Researcher: What stands out on this target is a phenylalanine on a helix, surrounded by smaller and charged side chains. The target is the tRNA threonylcarbamoyladenosine biosynthesis protein TsaE from Rhodospirillaceae, possibly just one domain of it.
Target sequence: MDVSFIDKFKIKSEAETKFFAETVASLSGVGDVICLFGDLGAGKTGFCRAFIRSLTNSKQEVPSPTYTLVQNYQIIRQSNTVEIWHYDLYRTSAEDEVIELGIEDAFSEGIVLIEWPENAIKLLPKKRLEIHFEFSTYLEERIITLRGADKWQHFNIKNNKGVSA
Starting binder, a 73-residue minibinder: QDLMEFAPSALFAQLKSDPNFTLDDAADQYIIFYKAYLRYVNGDELDEEELEEKAEEAAEEFKEQVEEELEEQ

This is the structural model for those sequences.
């Protein structure tokens, strides 16, 4: 039930970051919360842009919500409108401020991406995916640590025997 | 390369654990994944119509394999 370790791996290029983001997006649906941890410049916004564009379109403008704190996007899935909410909580200072952004309703009604989730750690749902971006010894590489609960725990790559050939 | 097995395995696991998640839901998500895979390996050289056709074909194969595995249980 609680968030726990899933896997740790390296991403060696922007193309790999894009594929990773698009893969996570393909597995995401209403009620999913994806939390992005890491320092400035570690790749969080690039991940979010690729994620959102994969579900909307390749030319979708995805501005960083650093100052607006939240941006939303709508997609059509099986004739239903689905909302994607992109939060950047870097500039928030208190939980009440985060609650006023409507984040709790977004958790249940849409797909939620959160940059700087540590600023709302007590509000985060237990059924979440955490993606931790760390810089590597090599300039363009990132070390990714996945942590999660519920359905995300089935993503342990070492132990997954899939439907693939 | 590990990401290649990630999505199919996750979708199959979700099919087994979530009674509200249907095979059609999984196929739709598989299409999104497979288009991402094709973009990654081909560097955006395929047009959208070709991506869609290939991904739909792959999703049908995925559905058939899942149905076979579920029936064996």
């Amino acid at each position: 039930m609680d968030v726990s370790f899933i896997d740790k791996f390296k991403i060696k290029s922007e193309a790999e970051t894009k594929f990773f983001a698009e893969t996570v997006a393909s597995l995401s649906g209403v009620g999913d919360v994806i939390c992005l941890f890491g320092d400035l410049g570690a790749g969080k916004t690039g991940f979010c842009r690729a994620f959102i564009r994969s579900l909307t379109n390749s030319k979708q403008e995805v501005p960083s919500p650093t100052y607006t704190l939240v941006q939303n996007y709508q997609i059509i899935r099986q004739s239903n409108t689905v909302e994607i909410w992109h939060y950047d909580l870097y500039r928030t200072s208190a939980e009440d401020e985060v609650i006023e952004l409507g984040i709790e309703d977004a958790f249940s009604e849409g797909i939620v991406l959160i940059e700087w989730p540590e600023n709302a750690i007590k509000l985060l749902p237990k059924k979440r995916l955490e993606i931790h971006f760390e810089f590597s010894t090599y300039l363009e590489e990132r070390i990714i640590t996945l942590r999660g609960a519920d359905k995300w725990q089935h993503f342990n790559i070492k132990n997954n025997k899939g439907v693939s050939a | 390369q590990d990401l290649m097995e990630f999505a199919p395995s996750a979708l199959f696991a979700q099919l087994k654990s979530d009674p509200n998640f249907t095979l059609d839901d999984a196929a739709d998500q598989y299409i999104i994944f497979y288009k991402a895979y094709l973009r990654y390996v081909n560097g955006d050289e395929l047009d959208e119509e070709e991506l869609e056709e290939k991904a739909e074909e792959a999703a049908e194969e995925f559905k058939e394999q899942v149905e076979e595995e579920l029936e064996e249980q």
How does the binder meet that phenylalanine?

Modeller: It is the target's Phe19, and helix 2 of the binder lies against it, with Phe33, Ala36, Tyr37 and Tyr40 all in contact. Binder Arg39 forms a salt bridge with target Glu22. Helix 1 covers a neighbouring patch around the target's Leu27, Phe155 and Ile157. The structures are computed, and the binding effects, however plausible, are likewise predictions and not measurements. Each variant is compared with the baseline, meaning the best design so far.

Researcher: Start at the centre of helix 2, with Tyr37→Asp. What does the tyrosine do there?

Modeller: Tyr37 lays its ring against target Phe19. With aspartate, predicted binding is strongly reduced, so the baseline stays as it is. The model no longer places residue 37 with any confidence. A likely reason is that a small, charged side chain is a poor partner for an aromatic ring.

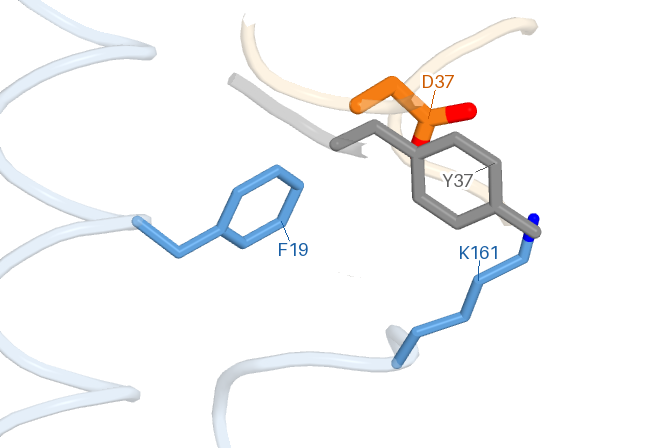
Binder mutation Tyr37→Asp, with the old side chain in gray, the new one in orange, and target Phe19 and Lys161 in blue. Throughout, dashed lines are the polar contacts of just the one model drawn; the text goes by what most predictions agree on, which may be fewer bonds.

Researcher: Asp28→Thr sits at the start of the same helix. What is at stake?

Modeller: Asp28 hydrogen-bonds to target Gln78, at the edge of the site. Predicted binding is essentially unchanged, and the baseline is kept. Thr28 also hydrogen-bonds to Gln78, which may be why losing the negative charge matters so little.

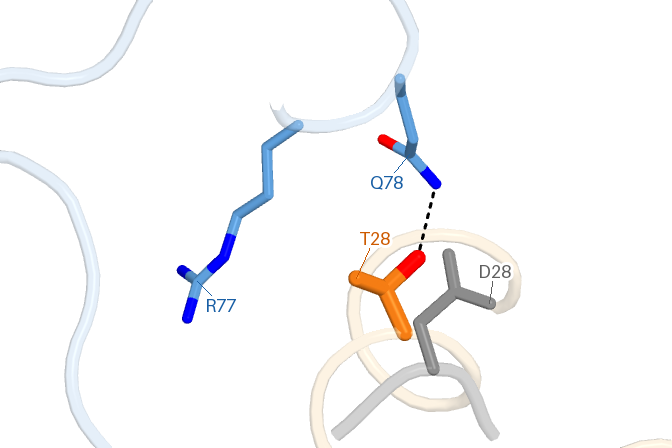
Binder mutation Asp28→Thr beside target Arg77 and Gln78.

Researcher: Now two leucines on helix 2: Asp25→Leu + Tyr40→Leu.

Modeller: Asp25 has only a marginal contact with target Gln78, whereas Tyr40 packs against Ala15, Glu16 and Phe19 of the target. Together the mutations are predicted to destabilize the complex, and the baseline does not move. Leu25 is as marginal as the aspartate was, while Leu40 keeps Ala15 and Phe19 but loses Glu16. The smaller, non-aromatic side chain at 40 may contribute, but the pair doesn't separate the two effects.

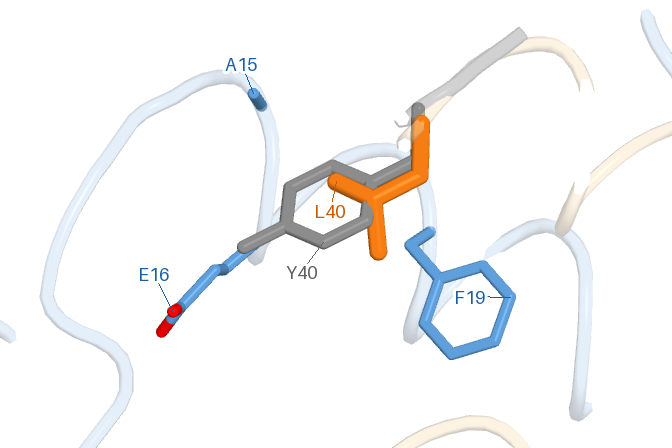
Binder mutation Tyr40→Leu near target Ala15, Glu16 and Phe19.

Researcher: What about keeping a ring at 40 and adding one on helix 1, with Ala13→Tyr + Tyr40→Phe?

Modeller: Ala13 makes a small contact with target His154, and Tyr40 has the contacts just described. Predicted binding is improved, and this variant becomes the baseline. Tyr13 now packs on Asp150, Lys151 and His154 and hydrogen-bonds to Asp150. Phe40 touches the same three residues as the tyrosine did. The larger, polar-tipped ring at 13 is a plausible source of the gain, though the two mutations arrive together.

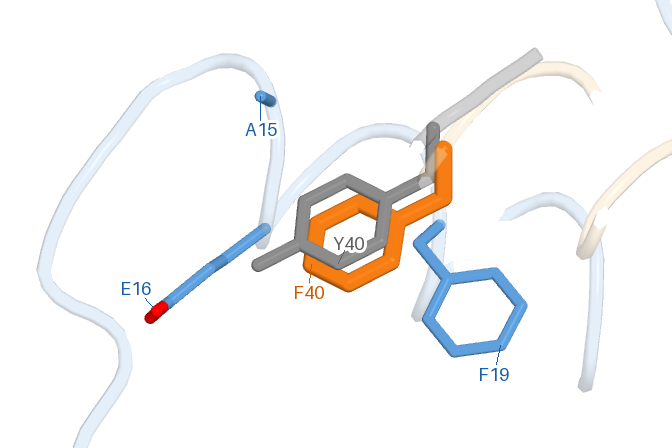
Binder mutation Tyr40→Phe against target Ala15, Glu16 and Phe19.

Researcher: With those two in place, consider Ile32→Leu, a swap between side chains of equal size.

Modeller: Ile32, on helix 2, packs on target Ser26 and Leu55. The leucine is predicted to stabilize the complex, and it joins the baseline. Yet the contact list gets shorter: Leu32 keeps Ser26 but not Leu55, and contacts made by Phe6, Tyr13 and Gln29 also drop out. The contacts don't explain this improvement.

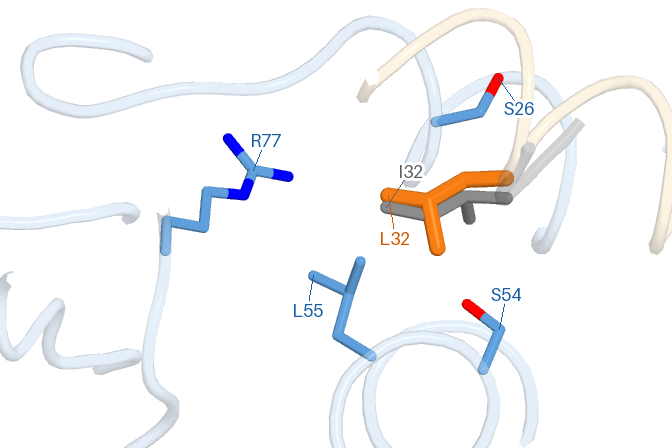
Binder mutation Ile32→Leu near target Ser26, Ser54, Leu55 and Arg77.

Researcher: Does the hydroxyl at position 40 matter? Phe40→Tyr puts it back.

Modeller: Phe40 packs on target Ala15, Glu16 and Phe19. Restoring tyrosine leaves predicted binding about where it was, so the baseline keeps phenylalanine. Tyr40 touches the same three residues, which suggests that the shared ring matters more than the hydroxyl.

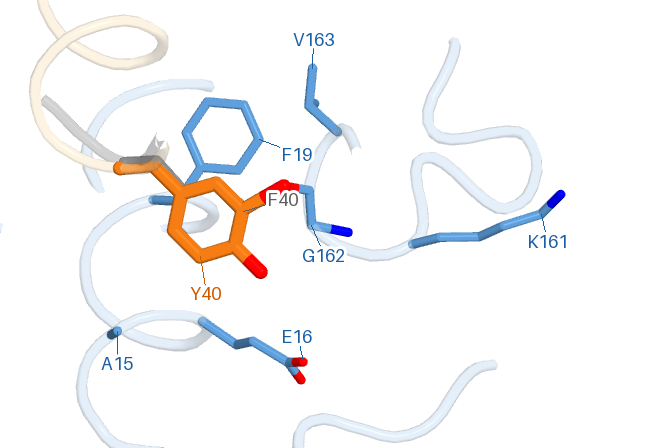
Binder mutation Phe40→Tyr, with target Ala15, Glu16, Phe19, Lys161, Gly162 and Val163.

Researcher: Next, a double change on helix 2: Phe33→Thr + Arg39→His.

Modeller: Phe33 packs on target Phe19 and Thr23. Arg39 has a salt bridge with Glu22, although it also lies near the like-charged Lys18. Predicted binding falls sharply, and the baseline stands. Neither new residue is placed with confidence. Threonine offers far less nonpolar surface than phenylalanine, and histidine is less reliably charged than arginine. Either could hurt, and the variant can't say which does.

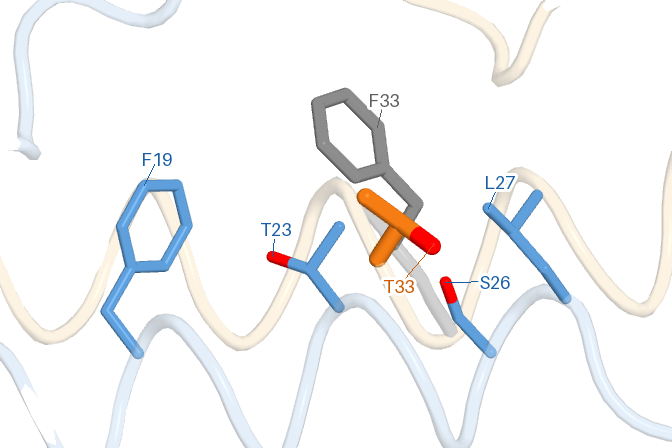
Binder mutation Phe33→Thr, the variant laid onto the earlier design's pose, near target Phe19, Thr23, Ser26 and Leu27.

Researcher: Gln29→Ser shortens a polar side chain near the start of helix 2. What is the glutamine doing?

Modeller: In the current baseline, Gln29 only grazes the target, near Ser26, Leu27, Ser28, Gly29 and Arg77. Serine gives improved predicted binding and is carried forward. Ser29 hydrogen-bonds to the backbone of target Ser26, and binder Tyr13 regains its hydrogen bond to Asp150. A short polar side chain may simply suit this close approach better than a long one.

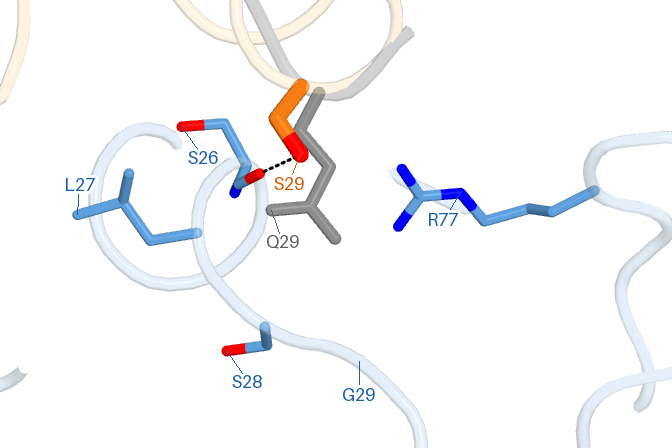
Binder mutation Gln29→Ser facing target Ser26, Leu27, Ser28, Gly29 and Arg77.

Researcher: Phe6→Met + Tyr37→Phe touches both helices. How does that pair fare?

Modeller: Phe6, on helix 1, packs on target Lys161, and Tyr37 packs on Phe19. Predicted binding is reduced, so neither mutation is kept. Met6 actually reaches more of the target, namely Phe155, Asn156 and Ile157, and Phe37 still packs on Phe19. Tyr13, however, loses its packing on Asp150. The contacts give no clear reason, and the two mutations can't be judged separately.

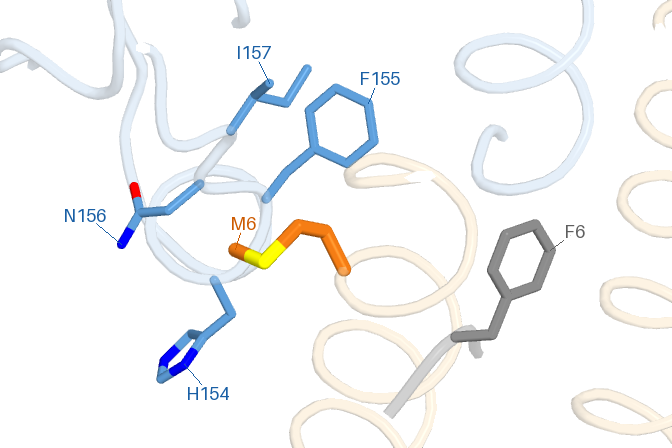
Binder mutation Phe6→Met, the old binder laid onto the new pose, near target His154, Phe155, Asn156 and Ile157.

Researcher: Here are three nonpolar changes along helix 1: Leu3→Met + Phe6→Ile + Ala10→Val.

Modeller: Leu3 has no steady contact with the target, and Phe6 packs on Lys161. Ala10 packs on Leu27 and Lys151, with a backbone hydrogen bond to His154. The trio is predicted to stabilize the complex and becomes the baseline. Met3 packs on Phe19, Thr23 and Phe155; Ile6 on Phe155 and Ile157; Val10 on Leu27, Lys151, His154 and Phe155. Fuller nonpolar contact around Phe155 is a reasonable explanation, but this variant doesn't divide the credit.

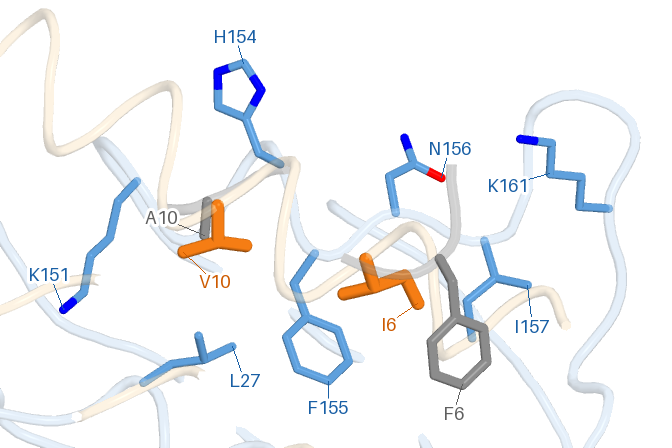
Binder mutations Ala10→Val and Phe6→Ile around target Leu27, Lys151, His154, Phe155, Asn156, Ile157 and Lys161.

Researcher: Back to position 28, now with a longer acid: Asp28→Glu.

Modeller: Asp28 packs on and hydrogen-bonds to target Gln78. Predicted binding is unchanged, give or take, and aspartate stays in the baseline. That is notable, because Glu28 gains a salt bridge with Arg77 and a hydrogen bond to the backbone of Gln78, and Leu32 also comes to pack on Arg77. Extra contacts at this edge don't appear to buy anything.

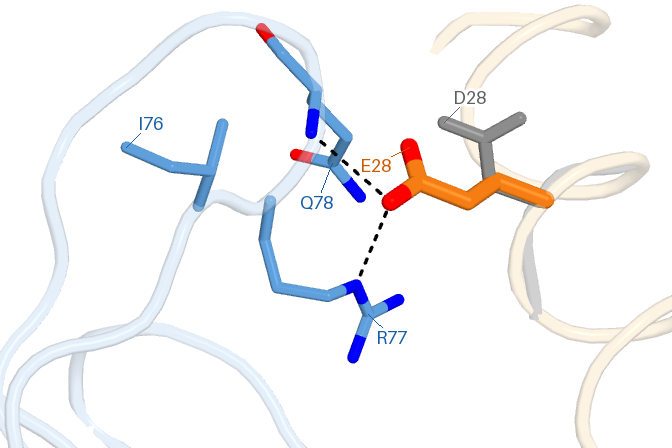
Binder mutation Asp28→Glu near target Ile76, Arg77 and Gln78.

Researcher: And the same glutamate with a change on helix 1, Pro8→Ala + Asp28→Glu?

Modeller: Pro8 has no steady contact with the target, and Asp28 is bound to Gln78 as before. Again there is no real change in predicted binding, and the baseline holds. Ala8 makes no steady contact either, while Glu28 repeats its contacts with Arg77 and Gln78. Neighbouring Ser9 gains a hydrogen bond to His154, with no visible benefit.

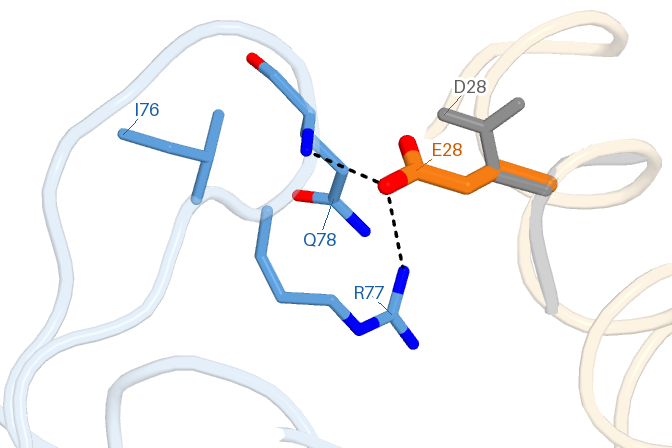
Binder mutation Asp28→Glu, from the variant that also carries Pro8→Ala, near target Ile76, Arg77 and Gln78.

Researcher: Then Asp28→Glu + Phe40→Tyr, at opposite ends of helix 2.

Modeller: Asp28 holds Gln78, and Phe40 packs on Ala15, Glu16, Phe19 and now Ala165 of the target. The pair scarcely shifts predicted binding, so the baseline remains. Glu28 makes its usual contacts. Tyr40 keeps all of its partners except Ala165, and binder Asp44 gains a salt bridge with Lys18. Both positions seem tolerant of these close substitutes.

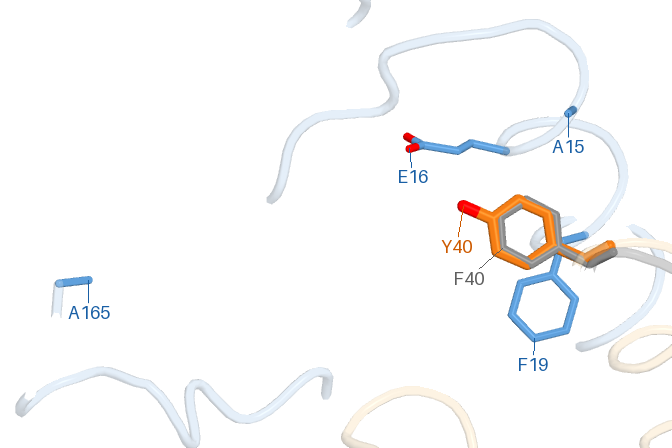
Binder mutation Phe40→Tyr near target Ala15, Glu16, Phe19 and Ala165.

Researcher: Val10→Ala undoes one of the three helix 1 changes. What does it show?

Modeller: Val10 packs on target Leu27, Lys151, His154 and Phe155. Reverting it is predicted to destabilize the complex, so valine stays. Ala10 touches only Leu27, and Ser29 loses a hydrogen bond to Arg77. The smaller side chain probably leaves nonpolar contact unmade. This isolates position 10: in this setting, valine is worth having.

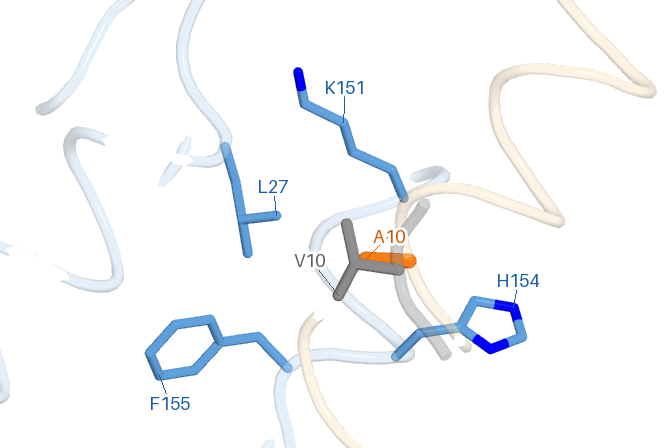
Binder mutation Val10→Ala near target Leu27, Lys151, His154 and Phe155.

Researcher: What of helix 3, with Ala58→Lys?

Modeller: Ala58 has no steady contact with the target. Predicted binding is unchanged, and so is the baseline. Lys58 finds no steady contact either, which fits a position away from the interface.

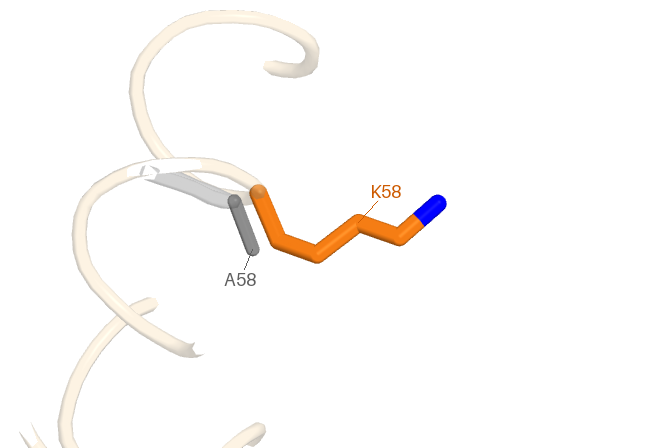
Binder mutation Ala58→Lys, with no target residue close enough to be drawn.

Researcher: And a charge reversal on helix 1, Glu5→Lys?

Modeller: Glu5 has no steady contact with the target. The lysine makes no appreciable difference to predicted binding, and glutamate is retained. Lys5 packs on target Asn160, while Met3 loses its contact with Thr23. One peripheral contact gained and another lost may roughly cancel.

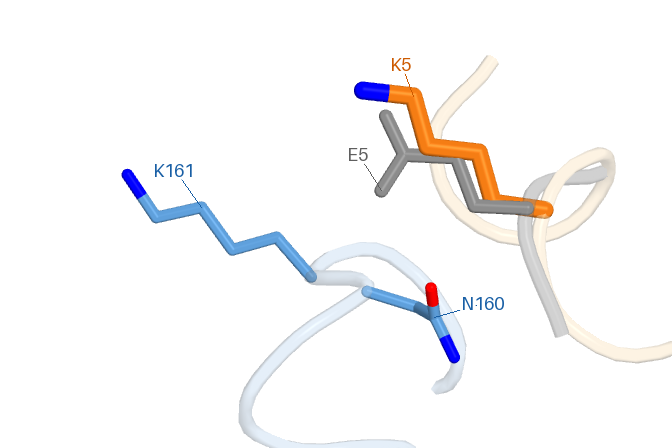
Binder mutation Glu5→Lys near target Asn160 and Lys161.

Researcher: Which design is the overall best, then?

Modeller: It is the baseline set by the helix 1 trio. It differs from the start by Leu3→Met, Phe6→Ile, Ala10→Val, Ala13→Tyr, Gln29→Ser, Ile32→Leu and Tyr40→Phe, and its predicted binding is greatly improved over the starting design.
Final binder: QDMMEIAPSVLFYQLKSDPNFTLDDAADSYILFYKAYLRFVNGDELDEEELEEKAEEAAEEFKEQVEEELEEQ

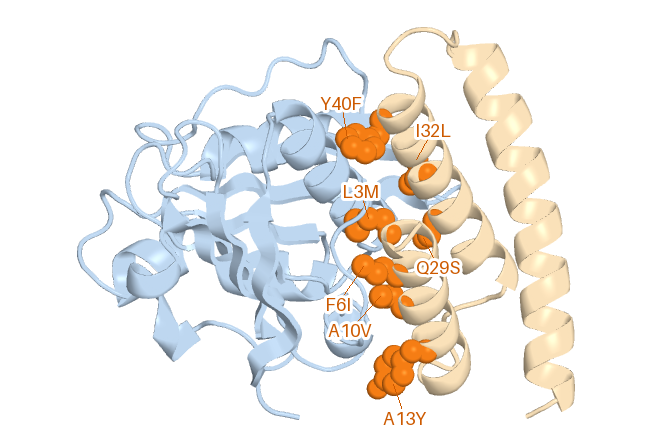
The whole final complex, with the target in pale blue, the binder in pale orange, and the side chains that differ from the start as orange spheres.

Researcher: What does this target want from a binder?

Modeller: The predictions favor an aromatic surface over Phe19. Position 37 shouldn't carry aspartate; phenylalanine there was tried only alongside Met6, so it remains unresolved. At 40, phenylalanine and tyrosine serve about equally, and leucine looks poorer, though it was tested with a second mutation. Phe33 and Arg39 are best kept together, since losing both is very costly and their shares are unknown.

On helix 1, the predictions favor valine over alanine at 10, filling the space between Leu27 and Phe155. Met3 and Ile6 fit the same nonpolar patch, and Tyr13 suits the polar stretch from Asp150 to His154, but none of those three is proven alone. On helix 2, serine is preferred to glutamine at 29 and leucine to isoleucine at 32, the latter for no evident reason.

Position 28 accepts aspartate, threonine or glutamate, so added polar contacts at that edge are a weak goal. Positions 5 and 58 tolerate lysine without gain. The main things to avoid are a charge set against Phe19 and the loss of nonpolar bulk beside Phe155.